Biochemist: The target is an ACT domain-containing protein from Staphylococcus, possibly just one domain of it: MFLDKTETFVLNLDGLHKRGVRKRLTKLCRQIQFCDPFQFNIMKDNQQYALEINIPKRQLPYVISFLSFHNYVIYQIVTASEGIELLDSNHIMHSSKRFELNVDGMHDAFVKDKIIDIMTMLDNTEHITYTFTKHRIDVCCTPEVFSKLIYQLATHHVDVLSATYCPRVAVKRIS

The starting design is a 65-residue minibinder: QSELMEYIKSLLEQIAEIQEENEGGEYGEEDEEEQELINIAFKLAMSLSPSEYREFMELMKKIRQ

Modelled complex:
């Protein structure tokens, strides 16, 4: 019996400080049948809740799509091994922030072109700016727009490896 | 259009019918039959081509609204 290698992802979702939201999320995740195995936990660290899942990375777009359909807003996707700080989803500031996307297949011009098309579509109605680096995409937008980007990437089968808050301002301004 | 996509569309029609039957109610709790059909649709959608999957997600967006 051989299963695809699983990885642990931590999804920073809006509203998990509310117990009713956590209960509904737990019920919903128990119903997921399209990932096998699907292992999840609503973790708490430093008074902040997040959804921890253990799945093969190729299943992540489907999980993102399913949660988004049920009106869960995803602000960040981090791997447990990265130790990346979560944005405080209990007190989301709606100003533009700097984010970082890591996407599988970034060397492929087709993948880059797809991302550019998605960014262009979002920029028609929202304000978003971005810069490609060697293996990453730096994105400036509000947390709300970033969550829409995560959703659009998932529905277009772009394999997001992580979607993290990168505090260019926070790095300059951390006391 | 594949036969799988046509079957998924029939599931979405059933979901829409359930939503119409629940019209005017305070729809704060999820209908168990509706949720089961949604879960089946997402499971089957994993076998769609990328273009079919995007079409599926557009249809689901309409159902959510």

Where do they meet?

Structural biologist: On a partly aromatic target surface that includes helical residues Y62, S65, F66, F69, H70, Y151, T155 and H156, and loop residues Q33, F34, N71 and H157. The binder presents its second and third helices. All structures and outcomes here are predictions from a model, not measurements, and real binding may differ.

Biochemist: What does Y53->I do to the binder?

Structural biologist: It is predicted to be damaging, so the starting design remains the incumbent. Y53, on helix 3, lies against the target's Y62, T155 and H157 and hydrogen-bonds to its S65. The mutant cannot be placed reliably, perhaps because a short, branched side chain cannot span that space.

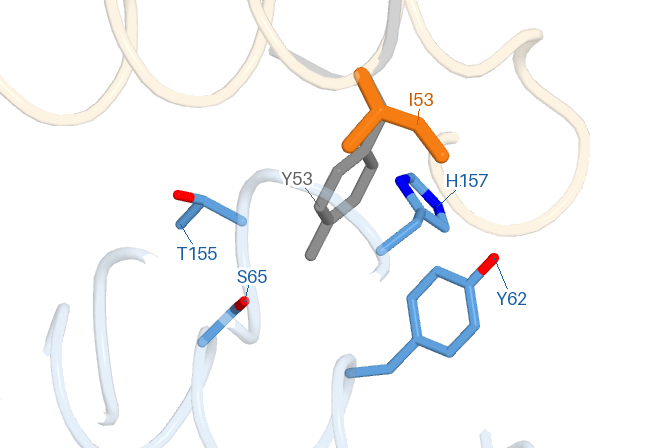
Y53->I, overlaid on the earlier design's pose near target Y62, S65, T155 and H157, with the old side chain gray, the new one orange and target residues blue. Dashes in these pictures mark polar contacts in a single prediction; the discussion ignores those that don't recur across predictions.

Biochemist: And I38->L + N39->M, on helix 2?

Structural biologist: The pair is predicted to be tolerated, and the incumbent stands. Leucine keeps isoleucine's contact with target F69. Methionine extends beyond asparagine's partner, target F66, to target residues 31 to 34, but binder Q35 loses its hydrogen bond to target H70. These effects may cancel.

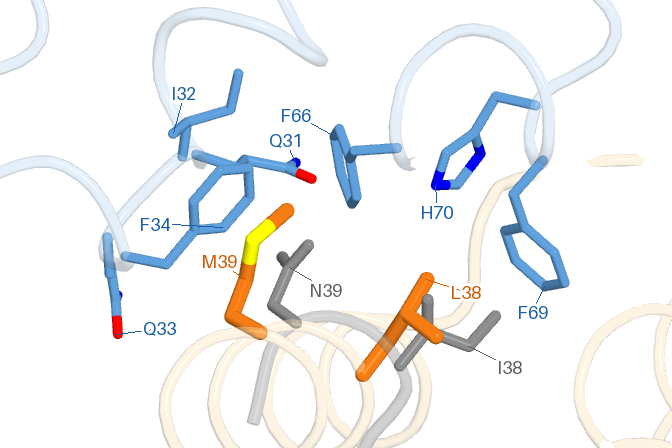
I38->L + N39->M beside target Q31, I32, Q33, F34, F66 and F69.

Biochemist: How does Y53->M fare?

Structural biologist: The modelled interface deteriorates, and tyrosine stays. Again there is no trustworthy pose. Methionine is long and hydrophobic, but probably too slender and flexible to replace a flat ring between the target's Y62 and H157.

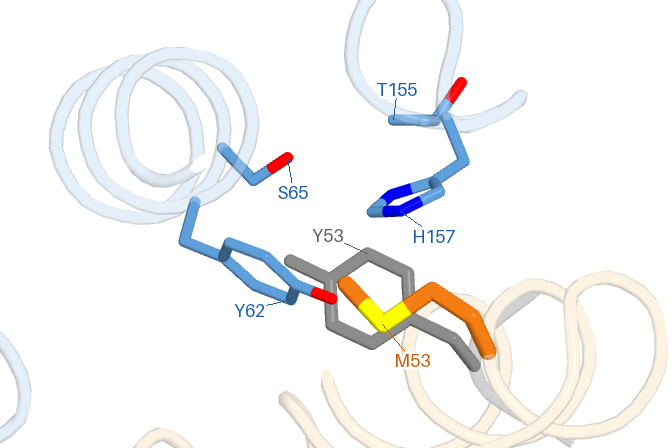
Y53->M among target Y62, S65, T155 and H157.

Biochemist: What about E30->H + F42->T?

Structural biologist: That is a predicted loss, so neither is kept. Binder E30 only grazes target H70, whereas F42 nestles among the target's F34, S65, F66 and F69. The mutant's placement is uncertain. I suspect the missing ring, though the changes are not separated.

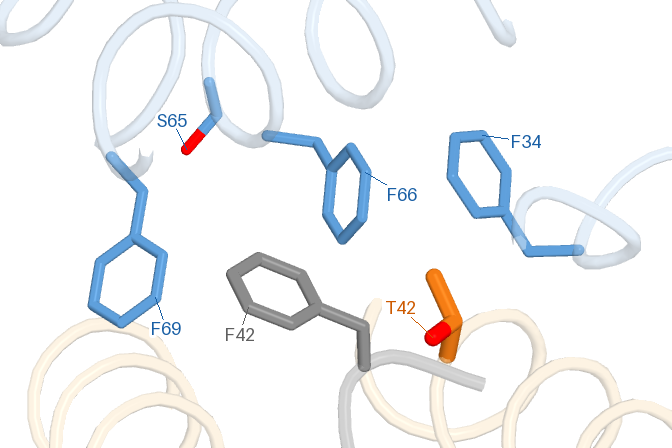
F42->T with target F34, S65, F66 and F69.

Biochemist: Does Q35->N matter?

Structural biologist: It is predicted to be tolerated, leaving the incumbent in place. The shorter amide gives up the hydrogen bond to target H70 and merely brushes that residue and target Q31. The bond seems dispensable.

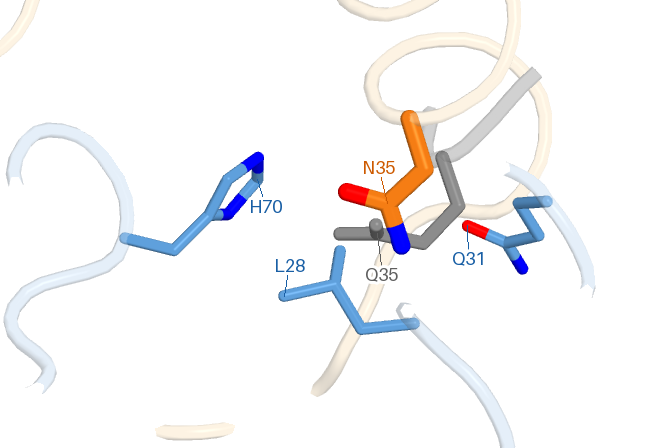
Q35->N near target L28, Q31 and H70.

Biochemist: What happens with K61->E, on helix 3?

Structural biologist: The modelled interface improves, and this becomes the incumbent. Lysine has no lasting partner, while glutamate hydrogen-bonds to target Y151. A carboxylate is a good acceptor for a tyrosine hydroxyl, which plausibly explains the gain. Binder N39 also picks up contact with target Q33.

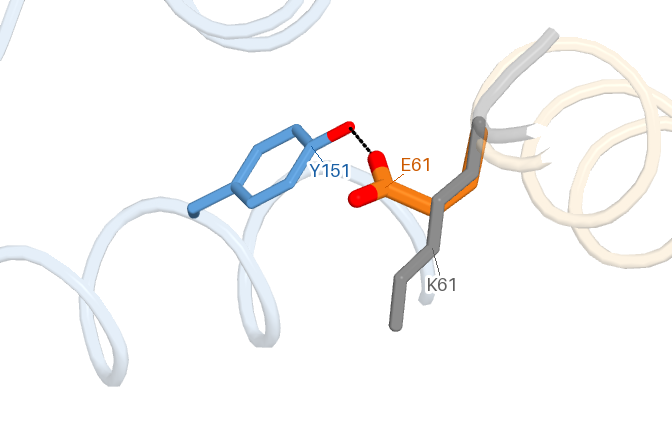
K61->E opposite target Y151.

Biochemist: And shortening it, E61->D?

Structural biologist: The prediction is essentially unchanged, so E61 stays. Aspartate also bonds to target Y151, suggesting that the carboxylate matters more than its reach.

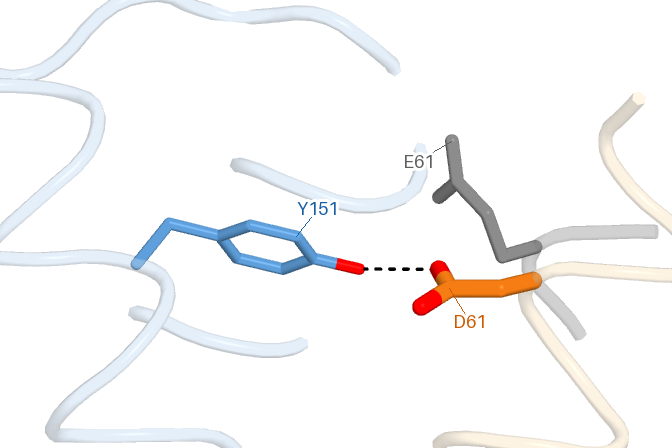
E61->D opposite target Y151.

Biochemist: How about Y53->F?

Structural biologist: Phenylalanine is predicted to be tolerated, though it does not displace the incumbent. It cannot hydrogen-bond to target S65, yet still touches it, along with Y62, T155 and H157. Given the isoleucine and methionine results, I infer that the ring counts and the hydroxyl is optional.

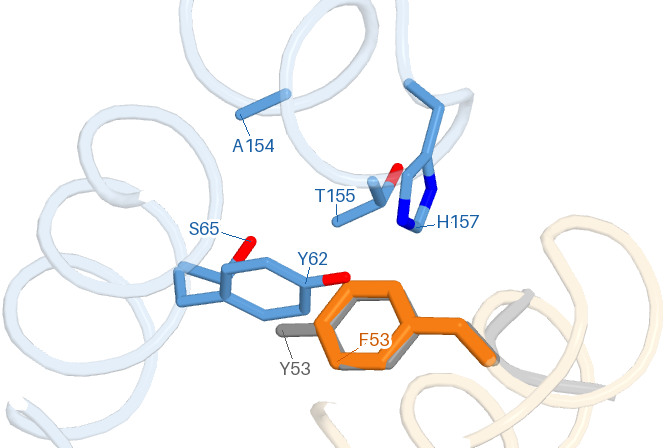
Y53->F surrounded by target Y62, S65, A154, T155 and H157.

Biochemist: What comes of R54->V, next door?

Structural biologist: A predicted gain, and valine is carried forward. Both side chains rest against target H156, so the contacts do not explain it. A compact hydrophobic group may settle against that ring more easily than a long, charged one.

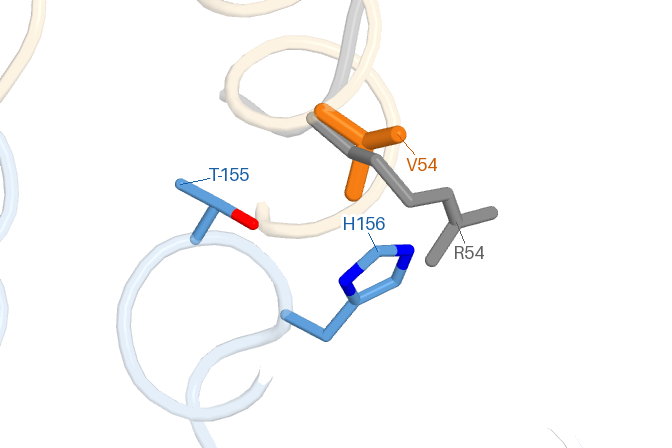
R54->V beside target T155 and H156.

Biochemist: What does E20->A do?

Structural biologist: It is neutral in the model and is not retained. The position is on helix 1, and neither residue engages the target.

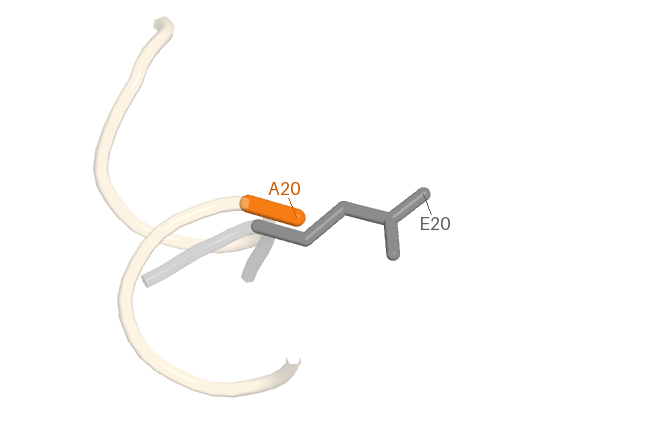
E20->A, with no target residue close enough to show.

Biochemist: And M60->F, on helix 3?

Structural biologist: This is predicted to be severely damaging, so methionine stays. M60 leans on target F69, while the mutant has no dependable pose. A rigid ring may not fit where a flexible chain can adapt.

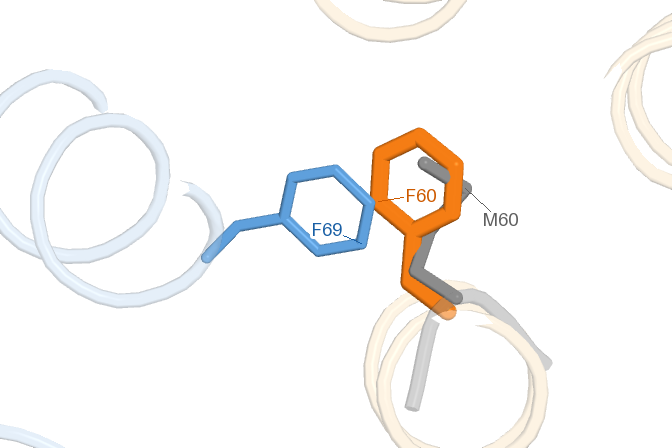
M60->F next to target F69.

Biochemist: How does the binder's E34->I fare?

Structural biologist: It is predicted to be advantageous and joins the incumbent. Neither side chain holds a steady target contact, although binder R64 gains a hydrogen bond to the backbone of target F69. The effect looks indirect, perhaps through the seating of helix 2.

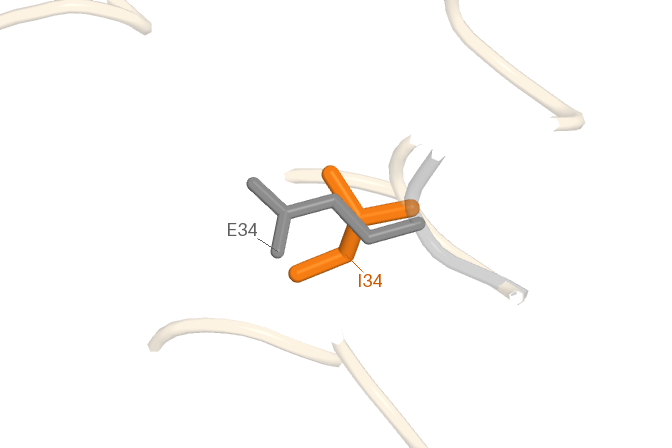
E34->I, with no target residue near enough to draw.

Biochemist: What about I40->T + E61->K?

Structural biologist: The modelled interface deteriorates sharply, and both are dropped. Threonine loses isoleucine's faint touch on target Q33, and lysine gives up the hydrogen bond and packing with target Y151. Binder M46 gains target Q59, but K43 loses target F34 and Y53 loses target S65. Harm from lysine fits the earlier result at 61, though threonine may contribute.

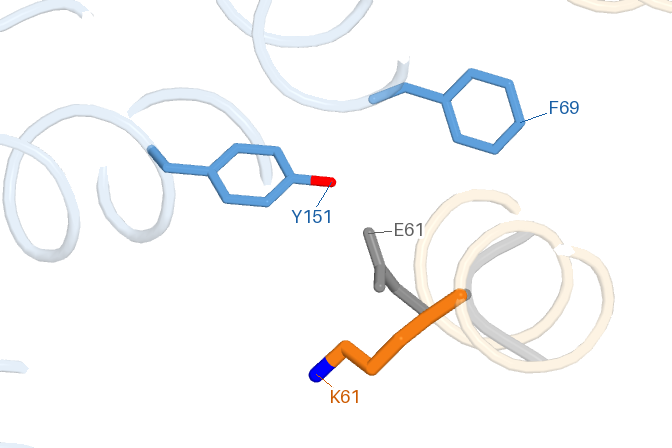
E61->K near target F69 and Y151.

Biochemist: And Q35->Y?

Structural biologist: A large predicted loss, so glutamine remains. Tyrosine presses against target H70 instead of hydrogen-bonding, and binder Y53 loses contact with target S65. Since asparagine forfeits the same bond harmlessly, the likelier cause is bulk shifting the binder.

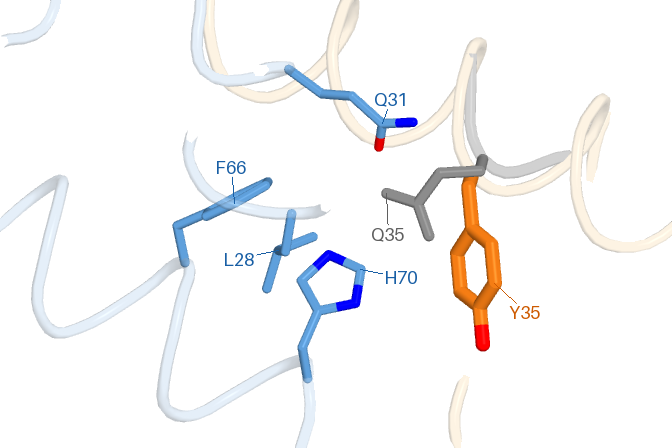
Q35->Y among target L28, Q31, F66 and H70.

Biochemist: What does S47->D do, on helix 2?

Structural biologist: The model shows no real difference, and the incumbent is unchanged. Neither side chain finds a steady partner on the target.

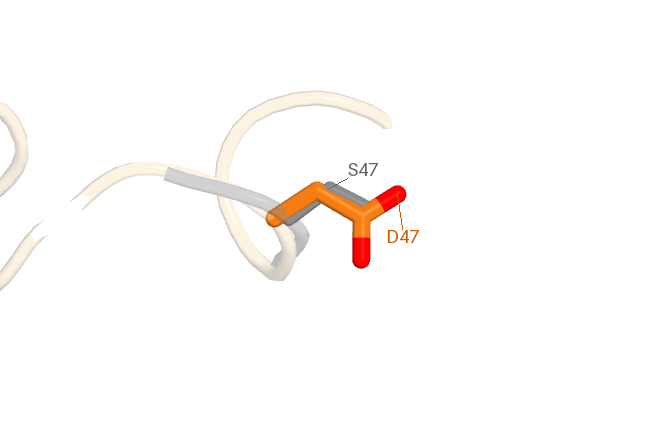
S47->D, with no target residue within drawing range.

Biochemist: How about P50->Y + R64->K, on helix 3?

Structural biologist: Together they are predicted to be advantageous, and both are kept. Proline scarcely reaches target H157, whereas tyrosine lies against it. Lysine preserves arginine's contact with target F69 and its hydrogen bonds to that residue's backbone and to target N71. Binder F42 loses target S65. The added ring is a plausible cause, but neither change is tested alone.

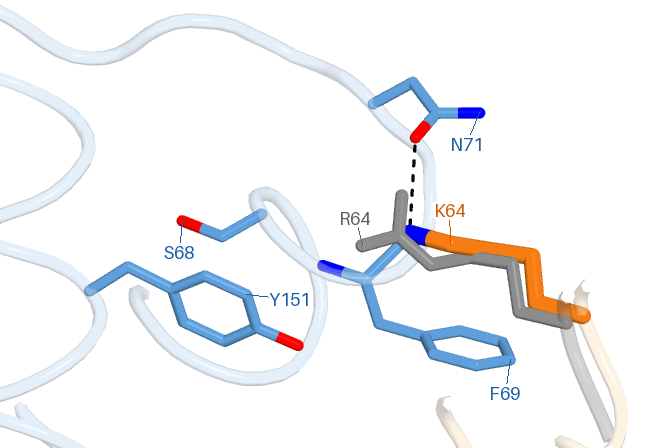
R64->K with target S68, F69, N71 and Y151.

Biochemist: And D31->E + M46->V, on the binder's helix 2?

Structural biologist: The modelled interface improves, making this the incumbent. Position 31 has no steady target contact either way. Valine keeps methionine's partners, target F34 and Y62, and binder N39 regains contact with target Q33. A smaller side chain may sit more snugly between the rings, but the credit cannot be divided.

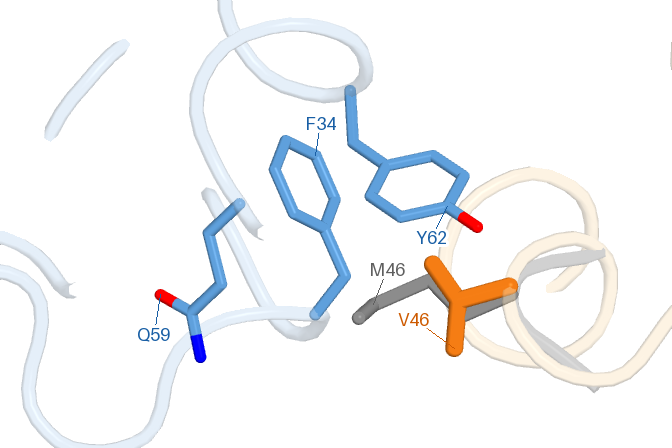
M46->V beside target F34, Q59 and Y62.

Biochemist: Which design is best overall?

Structural biologist: That one, with a confidently modelled interface and a large predicted gain over the start. It carries D31->E + E34->I + M46->V + P50->Y + R54->V + K61->E + R64->K: QSELMEYIKSLLEQIAEIQEENEGGEYGEEEEEIQELINIAFKLAVSLSYSEYVEFMELMEKIKQ

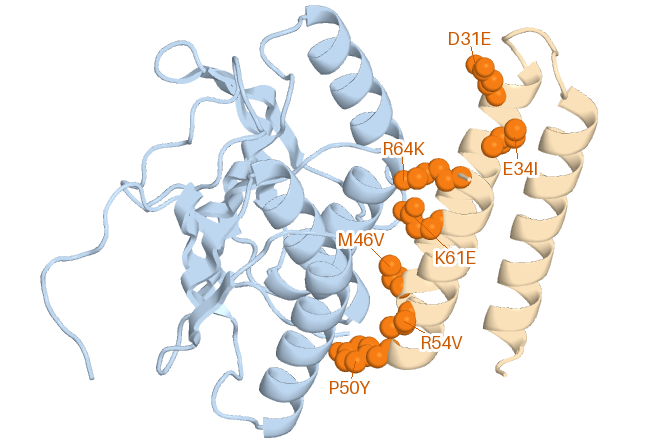
The final complex, with the target pale blue, the binder pale orange and side chains that differ from the start as orange spheres.

Biochemist: So what does this target want from a binder?

Structural biologist: The predictions favor two helices laying hydrophobic side chains across its aromatic surface. Binder position 53 needs a ring, tyrosine or phenylalanine, against target Y62, S65, T155 and H157. Binder F42 meets target F34, F66 and F69, flanked by I38 and V46, while flexible M60 also covers F69. Binder M57, never varied, spans target S65, Y151 and T155.

Around that core, they favor a carboxylate at 61 for target Y151, valine over arginine at 54 for target H156, and lysine or arginine at 64 for the target's F69 backbone and N71. Isoleucine at binder 34 seems to help indirectly. Support for Y50 and V46 comes only from paired changes.

They argue against isoleucine or methionine at 53, bulky rings at 35 or 60, lysine at 61 and, less certainly, a small polar residue at 42.